Researcher: The surface this nanobody covers is a patch of loops, helices and strands, where aromatic and aliphatic side chains lie among charged ones. It belongs to a gamma-glutamylcyclotransferase family protein from Persephonella.

The target sequence: MTDHLFVYGTLKRGYRLHHYLKNSRFVSEGFVKGYRMYLVSWYPAVVKGDGIVYGEVYKIDERTLKIIDRVEDEGSLYVREIENVETEKGIIPCYIYIYRGKVEGLKEIKSGRF

The starting binder: QVQLVESGGGLVQAGGSLRLSCAASGSDLRYWRLGWYRQAPGKQREVVATSPSVEATNYADSVKGRFTISRDNDKNTVDLQMNNLKPEDTADYYCRALDPAGPWGIEDYWGQGTQVTVSS

Folding the sequences together gives this model.
């Protein structure tokens, strides 16, 4: 259980879906190790791998989490997990959405930054 | 409004194949998340396959290696090729289109379904 969300794609500040976090508090930038990032459409996805993924941490409530589950099509396209996100404020356990599909043939975003 | 019309269902013997098609109208679904779901009698609806793009696909474990989702953005269609069908694949199959970036928030549309019956 956590009340923090790590976002690495279009939910970030300045991106198309950020308005779904309009009532959430920005906490810090951060990163997770053990993931690689791919472009699956106009938005990215992460899968387990030997890379680093960079993003933003938000403090969210249960209503927002339910909305983000719908935005991410949780259980179909993505699965929600908990990972320890490294930030300047220390390690924060956060929800993260991990892509369930195959990445073969998709463009890798090797920098881990969308 | 987006409308989704499924076709291609029917009766088939176990081991056979069917191709389901979903034709969309009312919007260009090129950047939408498209998928096929199914519901067997007395069970909850479940995901079968999803396609966030032409290149990207995801499948339920029970259908991997047997089913293939494909989309044609020029025809505004999404198809499900079902091979090596089993009696447990018997269900109503539904097309779904999801856009999280709609001007009114999340847009989530379902077709009316097409019945697939697989006899042993």
């Amino acid at each position: 259980m956590t009340d923090h969300l790590f976002v690495y794609g279009t939910l970030k500040r300045g991106y198309r879906l950020h308005h779904y976090l309009k009532n959430s508090r920005f906490v810090s930038e951060g990163f997770v190790k053990g993931y690689r990032m791919y472009l699956v459409s106009w938005y990215p996805a992460v899968v387990k791998g030997d890379g680093i993924v960079y993003g933003e941490v938000y403090k969210i409530d249960e209503r927002t989490l339910k909305i983000i589950d719908r935005v991410e099509d949780e259980g179909s396209l993505y699965v929600r997990e908990i990972e320890n996100v490294e930030t300047e404020k220390g390690i924060i356990p956060c929800y993260i959405y991990i892509y369930r599909g195959k990445v073969e043939g998709l463009k890798e975003i090797k920098s881990g930054r969308f | 409004q987006v409308q989704l019309v499924e076709s291609g269902g029917g009766l088939v013997q176990a081991g056979g194949s069917l191709r389901l098609s979903c034709a969309a109208s009312g919007s260009d679904l090129r950047y939408w998340r498209l998928g096929w779901y199914r519901q067997a009698p007395g069970k909850q609806r479940e995901v079968v396959a999803t396609s966030p793009s032409v290149e990207a696909t995801n499948y339920a474990d029970s259908v991997k290696g047997r089913f293939t989702i494909s989309r044609d953005n020029d025809k505004n269609t999404v198809d499900l090729q079902m091979n090596n069908l089993k009696p447990e694949d018997t269900a109503d199959y539904y097309c779904r289109a999801l856009d999280p970036a709609g001007p009114w928030g999340i847009e989530d549309y379902w077709g009316q379904g097409t019945q697939v019956t697989v006899s042993s």

Modeller: The structures are computed, so every effect on binding is a prediction rather than a measurement. Numbering is sequential along each chain, without an antibody scheme. Each step is compared with the template, the best design so far.

Researcher: Binder P52, in CDR2, rests against target Y43 and L77, and its backbone hydrogen-bonds to S41. What's the verdict on P52V?

Modeller: Unfavorable: weaker predicted binding. Valine touches target V40 and L77 but loses Y43 and the S41 bond. Branching beside the backbone may suit this loop poorly.

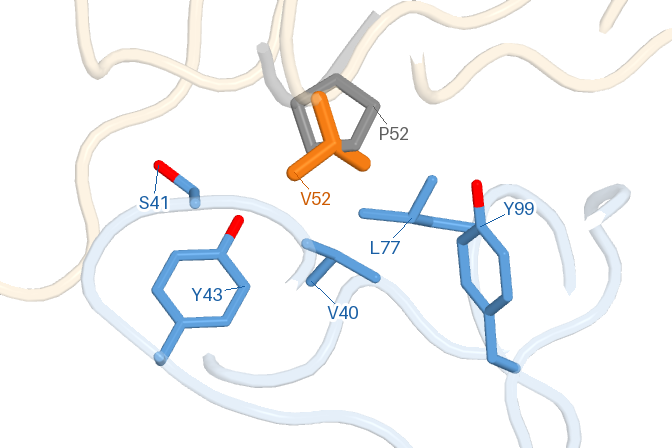
P52V near target V40, S41 and L77, with the old side chain gray, the new one orange and target residues blue. Here and below, any dashes link polar atoms that lie close in one sampled model; the description keeps to bonds found in a majority of the models.

Researcher: In CDR3, L98 touches target D73, while W104 has no steady partner. How would affinity compare with L98F+W104D?

Modeller: Higher predicted affinity, so this becomes the template. F98 meets target V71, D104 still lacks a partner, and binder I106 stops packing against target Y20. The ring may fit better, but neither substitution can be credited alone.

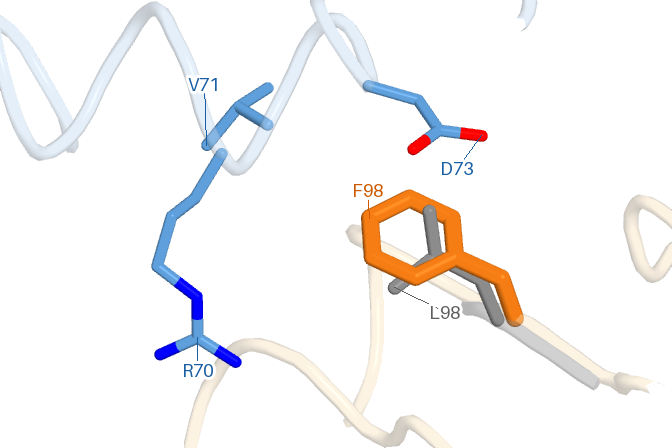
L98F near target R70, V71 and D73.

Researcher: Binder N58 bonds to target S76's backbone and touches R100 and G101. Binder P100 contacts target L17, W42 and V71, with a backbone bond to Y20. Up, down or flat for N58H+P100L?

Modeller: Predicted binding goes down. H58 loses the S76 bond, L100 keeps proline's partners, and binder R33 gains a salt bridge to target E72. Either substitution could be responsible.

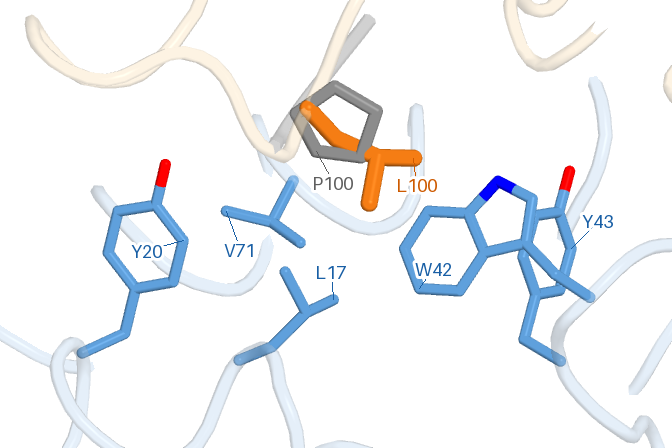
P100L near target L17, Y20, W42 and V71.

Researcher: D108, in CDR3, only grazes target R70. Is D108Y stronger, weaker or unchanged?

Modeller: A weaker binder, as modelled. Tyrosine also just grazes R70, so contacts don't explain it. Losing a longer-range charge attraction might.

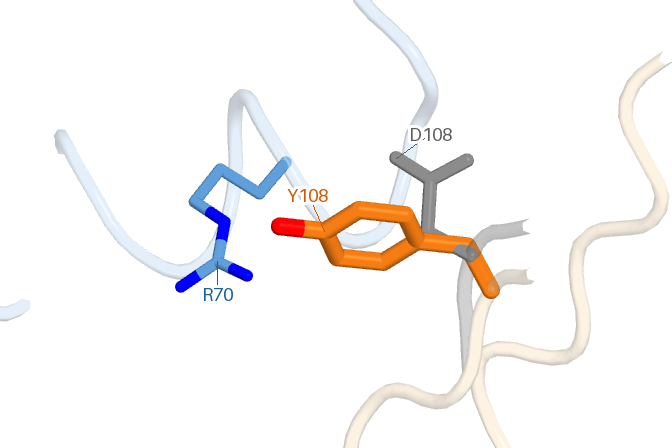
D108Y near target R70.

Researcher: A101, in CDR3, lies against target R16 and W42. Is A101I expected to increase affinity?

Modeller: No, a decrease is expected. Isoleucine trades W42 for target L17, and binder I106 loses its backbone bond to target Y20. The extra bulk may displace the loop.

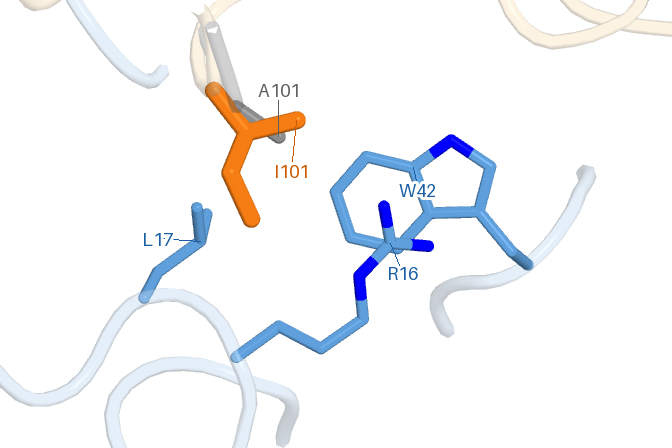
A101I near target R16, L17 and W42.

Researcher: R33, in CDR1, touches target Y43 and L77, and hydrogen-bonds to Y43 and V71's backbone. Does R33E hold the target more firmly?

Modeller: No, far less firmly in the prediction, and no reliable binding arrangement emerges. Glutamate reverses the charge and cannot donate arginine's hydrogen bonds, which probably anchor the binder.

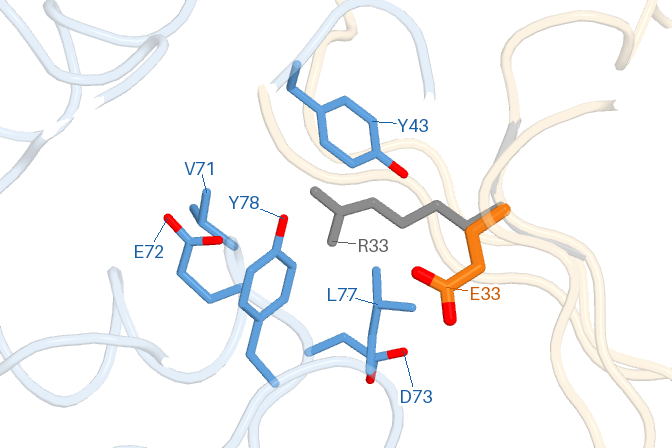
R33E laid onto the earlier design's pose, near target Y43, V71 and E72.

Researcher: P100, in CDR3, still touches target L17, W42 and V71 and bonds to Y20. What's the verdict on P100F?

Modeller: Unfavorable: much weaker predicted binding. Phenylalanine adds target Y43, but binder R33 stops packing there, and binder Y31 and I106 lose backbone bonds. Proline's compact, rigid ring may let those neighbors settle.

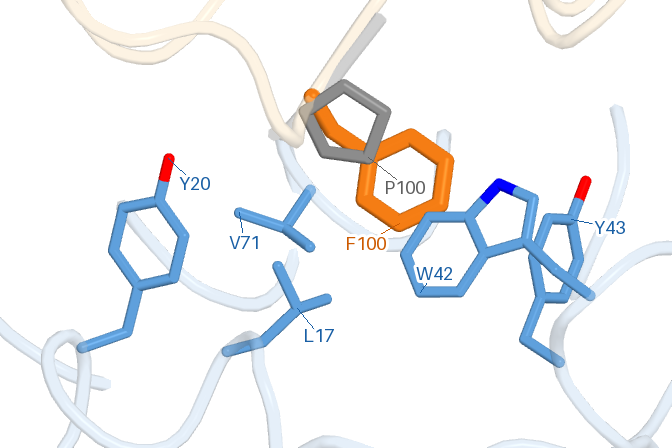
P100F near target L17, W42, Y43 and V71.

Researcher: I106, in CDR3, leans on target R70 and V71, and its backbone bonds to Y20. How would an I106Q version compare?

Modeller: Far lower predicted affinity, with the binder's placement uncertain. Polar glutamine presumably replaces isoleucine poorly against valine and the hydrocarbon stretch of arginine.

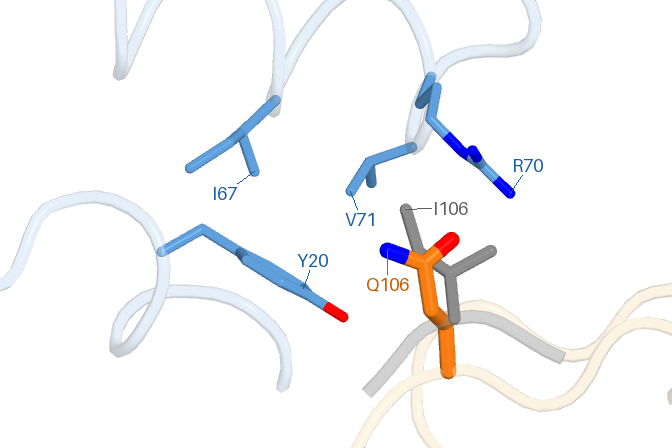
I106Q near target Y20, R70 and V71.

Researcher: Y31, in CDR1, meets target W42 through packing and a backbone bond. A56, in CDR2, touches target V40 and L106. Up, down or flat for Y31D+A56L?

Modeller: Sharply down, by prediction. D31 hardly reaches W42, L56 keeps alanine's partners, and binder S53 and N58 lose contacts. Leucine may crowd CDR2, though this pair doesn't isolate the cause.

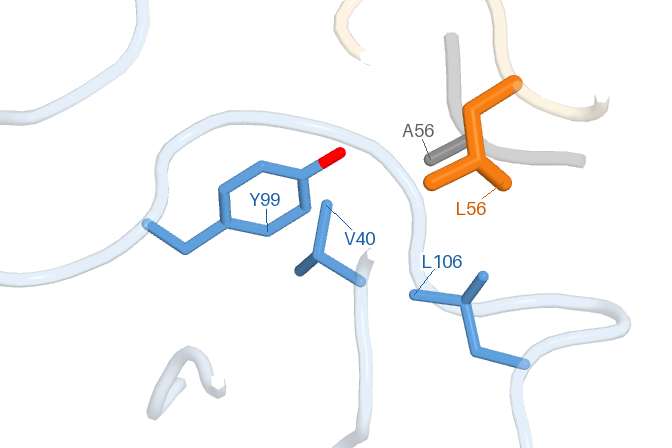
A56L near target V40, Y99 and L106.

Researcher: Binder P52 now touches target L77 and bonds to S41. Where does P52L fall: stronger, weaker or unchanged?

Modeller: A stronger predicted binder, and the new template. Leucine keeps both contacts and adds target V40 and Y99. Binder R33 shifts its bond from target V71's backbone to E72's, while binder Y37 and N58 lose bonds to target S76. Leucine probably fills this hydrophobic patch without sacrificing the S41 bond as valine does.

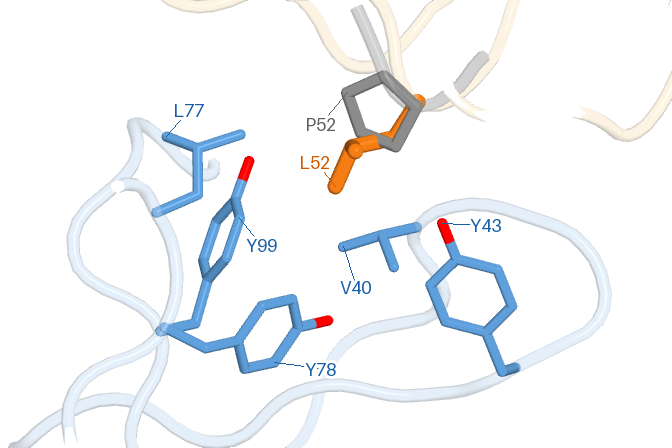
P52L near target V40, L77 and Y99.

Researcher: Binder R33 now bonds to target Y43 and E72's backbone. Should R33V increase affinity?

Modeller: No, a large decrease is expected, with no dependable placement. Since neutral valine suffers like glutamate, arginine's reach, positive charge and hydrogen bonding probably matter in themselves.

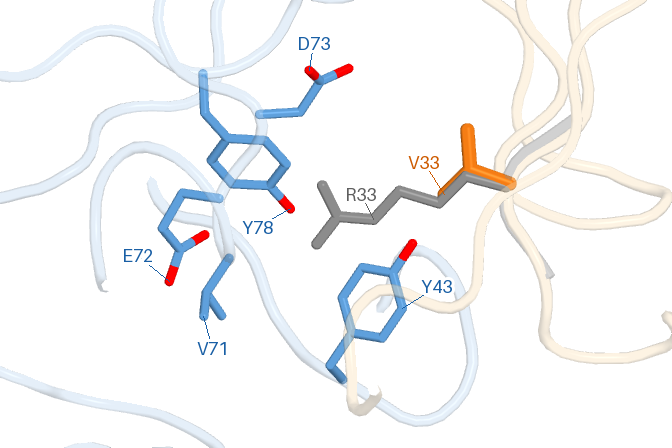
R33V laid onto the earlier design's pose, near target Y43 and E72.

Researcher: N58, in CDR2, now touches target L77 and G101, and bonds to Y99 and K102's backbone. Does N58D bind more firmly?

Modeller: No, less firmly as modelled. The packing stays, but both hydrogen bonds go. Aspartate has a similar shape, so its charge or its lack of an amide donor is the likely cause.

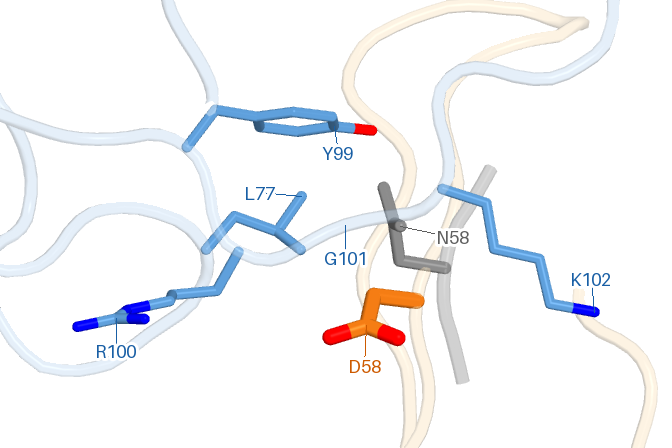
N58D near target L77, Y99, G101 and K102.

Researcher: T50, in CDR2, sits against target L77. What's the verdict on T50V?

Modeller: Unfavorable: weaker computed binding. Valine also touches L77, so the contacts offer no explanation. Threonine's hydroxyl might help support the loop.

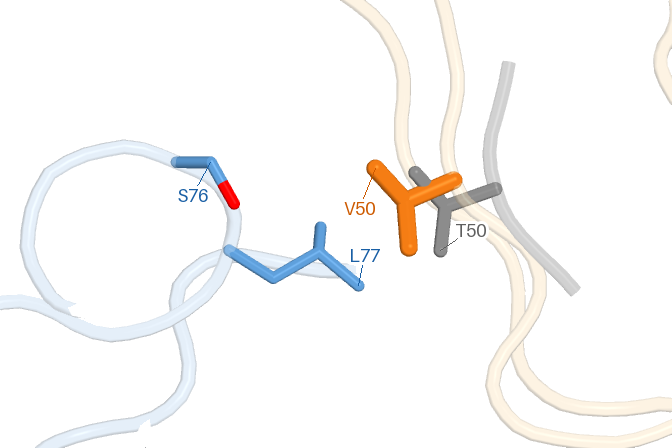
T50V near target S76 and L77.

Researcher: R96, in CDR3, forms a salt bridge with target D73. Imagine only R96K differs: how does affinity compare?

Modeller: It is predicted to be far lower. The bridge disappears, lysine sits near the like-charged target R70, and binder I106 loses its bond to target Y20. Positive charge seems insufficient without arginine's longer reach and forked tip.

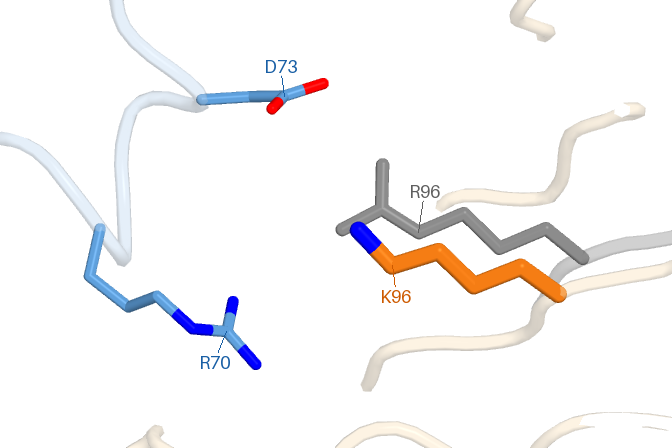
R96K near target R70 and D73.

Researcher: Binder I106 still contacts target Y20, R70 and V71. Up, down or flat for I106R?

Modeller: Far down in predicted binding. Arginine puts positive charge beside target R70, suggesting repulsion. Together with glutamine's result, this points to a nonpolar preference here.

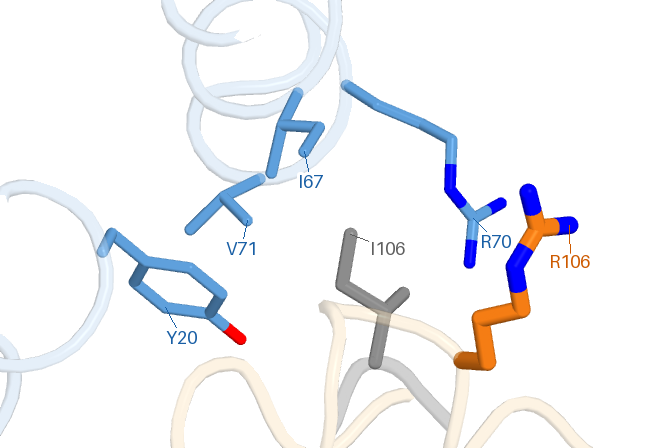
I106R near target Y20, R70 and V71.

Researcher: Binder Y31 has its packing and backbone bond with target W42. Is Y31D alone stronger, weaker or unchanged?

Modeller: Stronger in the prediction, so it becomes the template. Aspartate keeps both contacts, leaving the gain unexplained, though attraction to target R16 is conceivable. This casts suspicion on A56L in the earlier pair, but binder position 52 also differs between those steps.

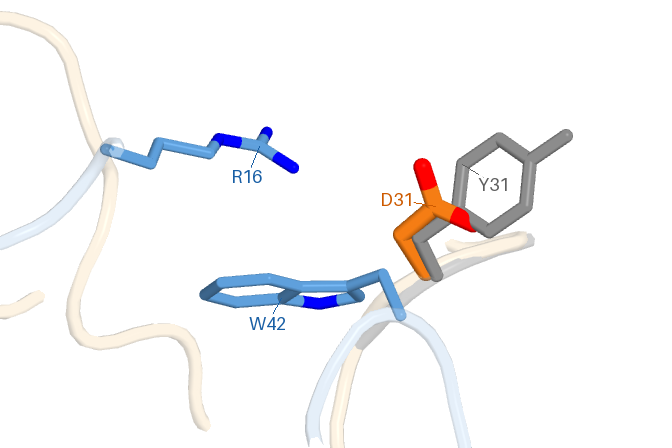
Y31D near target R16 and W42.

Researcher: Binder L52 touches target V40, L77 and Y99 and bonds to S41. Is L52P expected to increase affinity?

Modeller: No, a large decrease is expected. Proline loses V40 and Y99. Bonds to target S76 return, but binder N58 loses those to target Y99 and K102. Leucine seems to help position the rest of CDR2.

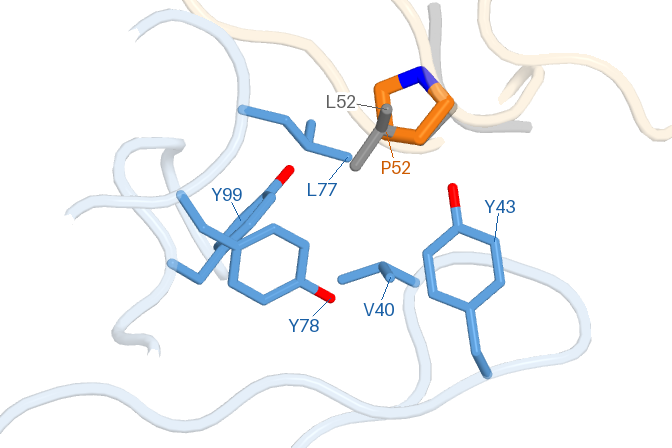
L52P near target V40, L77 and Y99.

Researcher: S53, in CDR2, bonds to target V40's backbone and touches S41. Does S53Y leave the target more firmly bound?

Modeller: No, much less firmly, by prediction. Tyrosine still touches S41 but loses the V40 bond, and binder L52 and N58 lose their hydrogen bonds too. The ring is probably too large for serine's place.

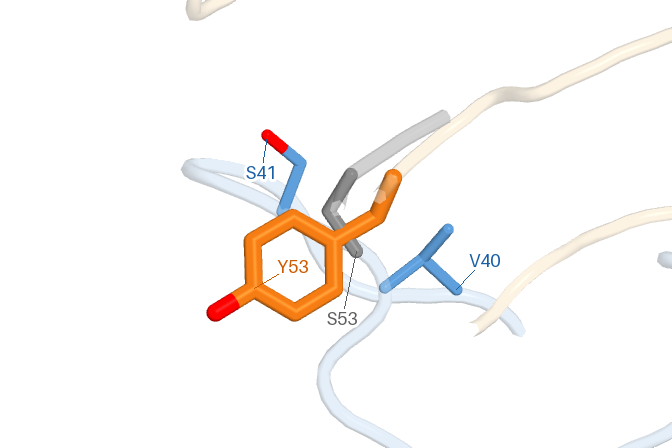
S53Y near target V40 and S41.

Researcher: Which design is best overall?

Modeller: The one carrying Y31D+P52L+L98F+W104D. It is predicted to bind far better than the start, with a confidently modelled interface.

Its sequence: QVQLVESGGGLVQAGGSLRLSCAASGSDLRDWRLGWYRQAPGKQREVVATSLSVEATNYADSVKGRFTISRDNDKNTVDLQMNNLKPEDTADYYCRAFDPAGPDGIEDYWGQGTQVTVSS

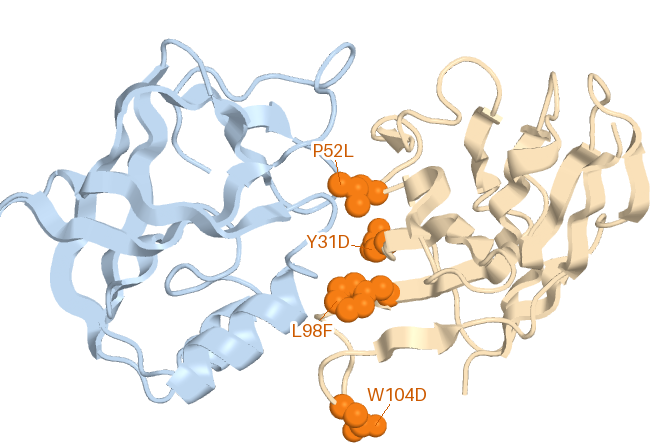
The final complex, with the target pale blue, the binder pale orange and side chains that differ from the start as orange spheres.

Researcher: What does this target want from a binder?

Modeller: The predictions favor two arginine anchors: binder R33 for target Y43 and E72's backbone, and binder R96 for target D73. They also favor nonpolar side chains, with leucine at binder 52 against target V40, L77 and Y99, and isoleucine at binder 106 against target R70 and V71.

Around these, the binder does best with small polar T50, S53 and N58, and compact P100 and A101. Aspartate suits position 31 beside target W42, while binder F98 and D104 are supported only as a pair.

The predictions argue against added bulk at binder 53, 100, 101 and possibly 56, polar or positive side chains at 106, and tyrosine at 108. Even conservative substitutions need caution, since T50V, N58D and R96K all weaken predicted binding.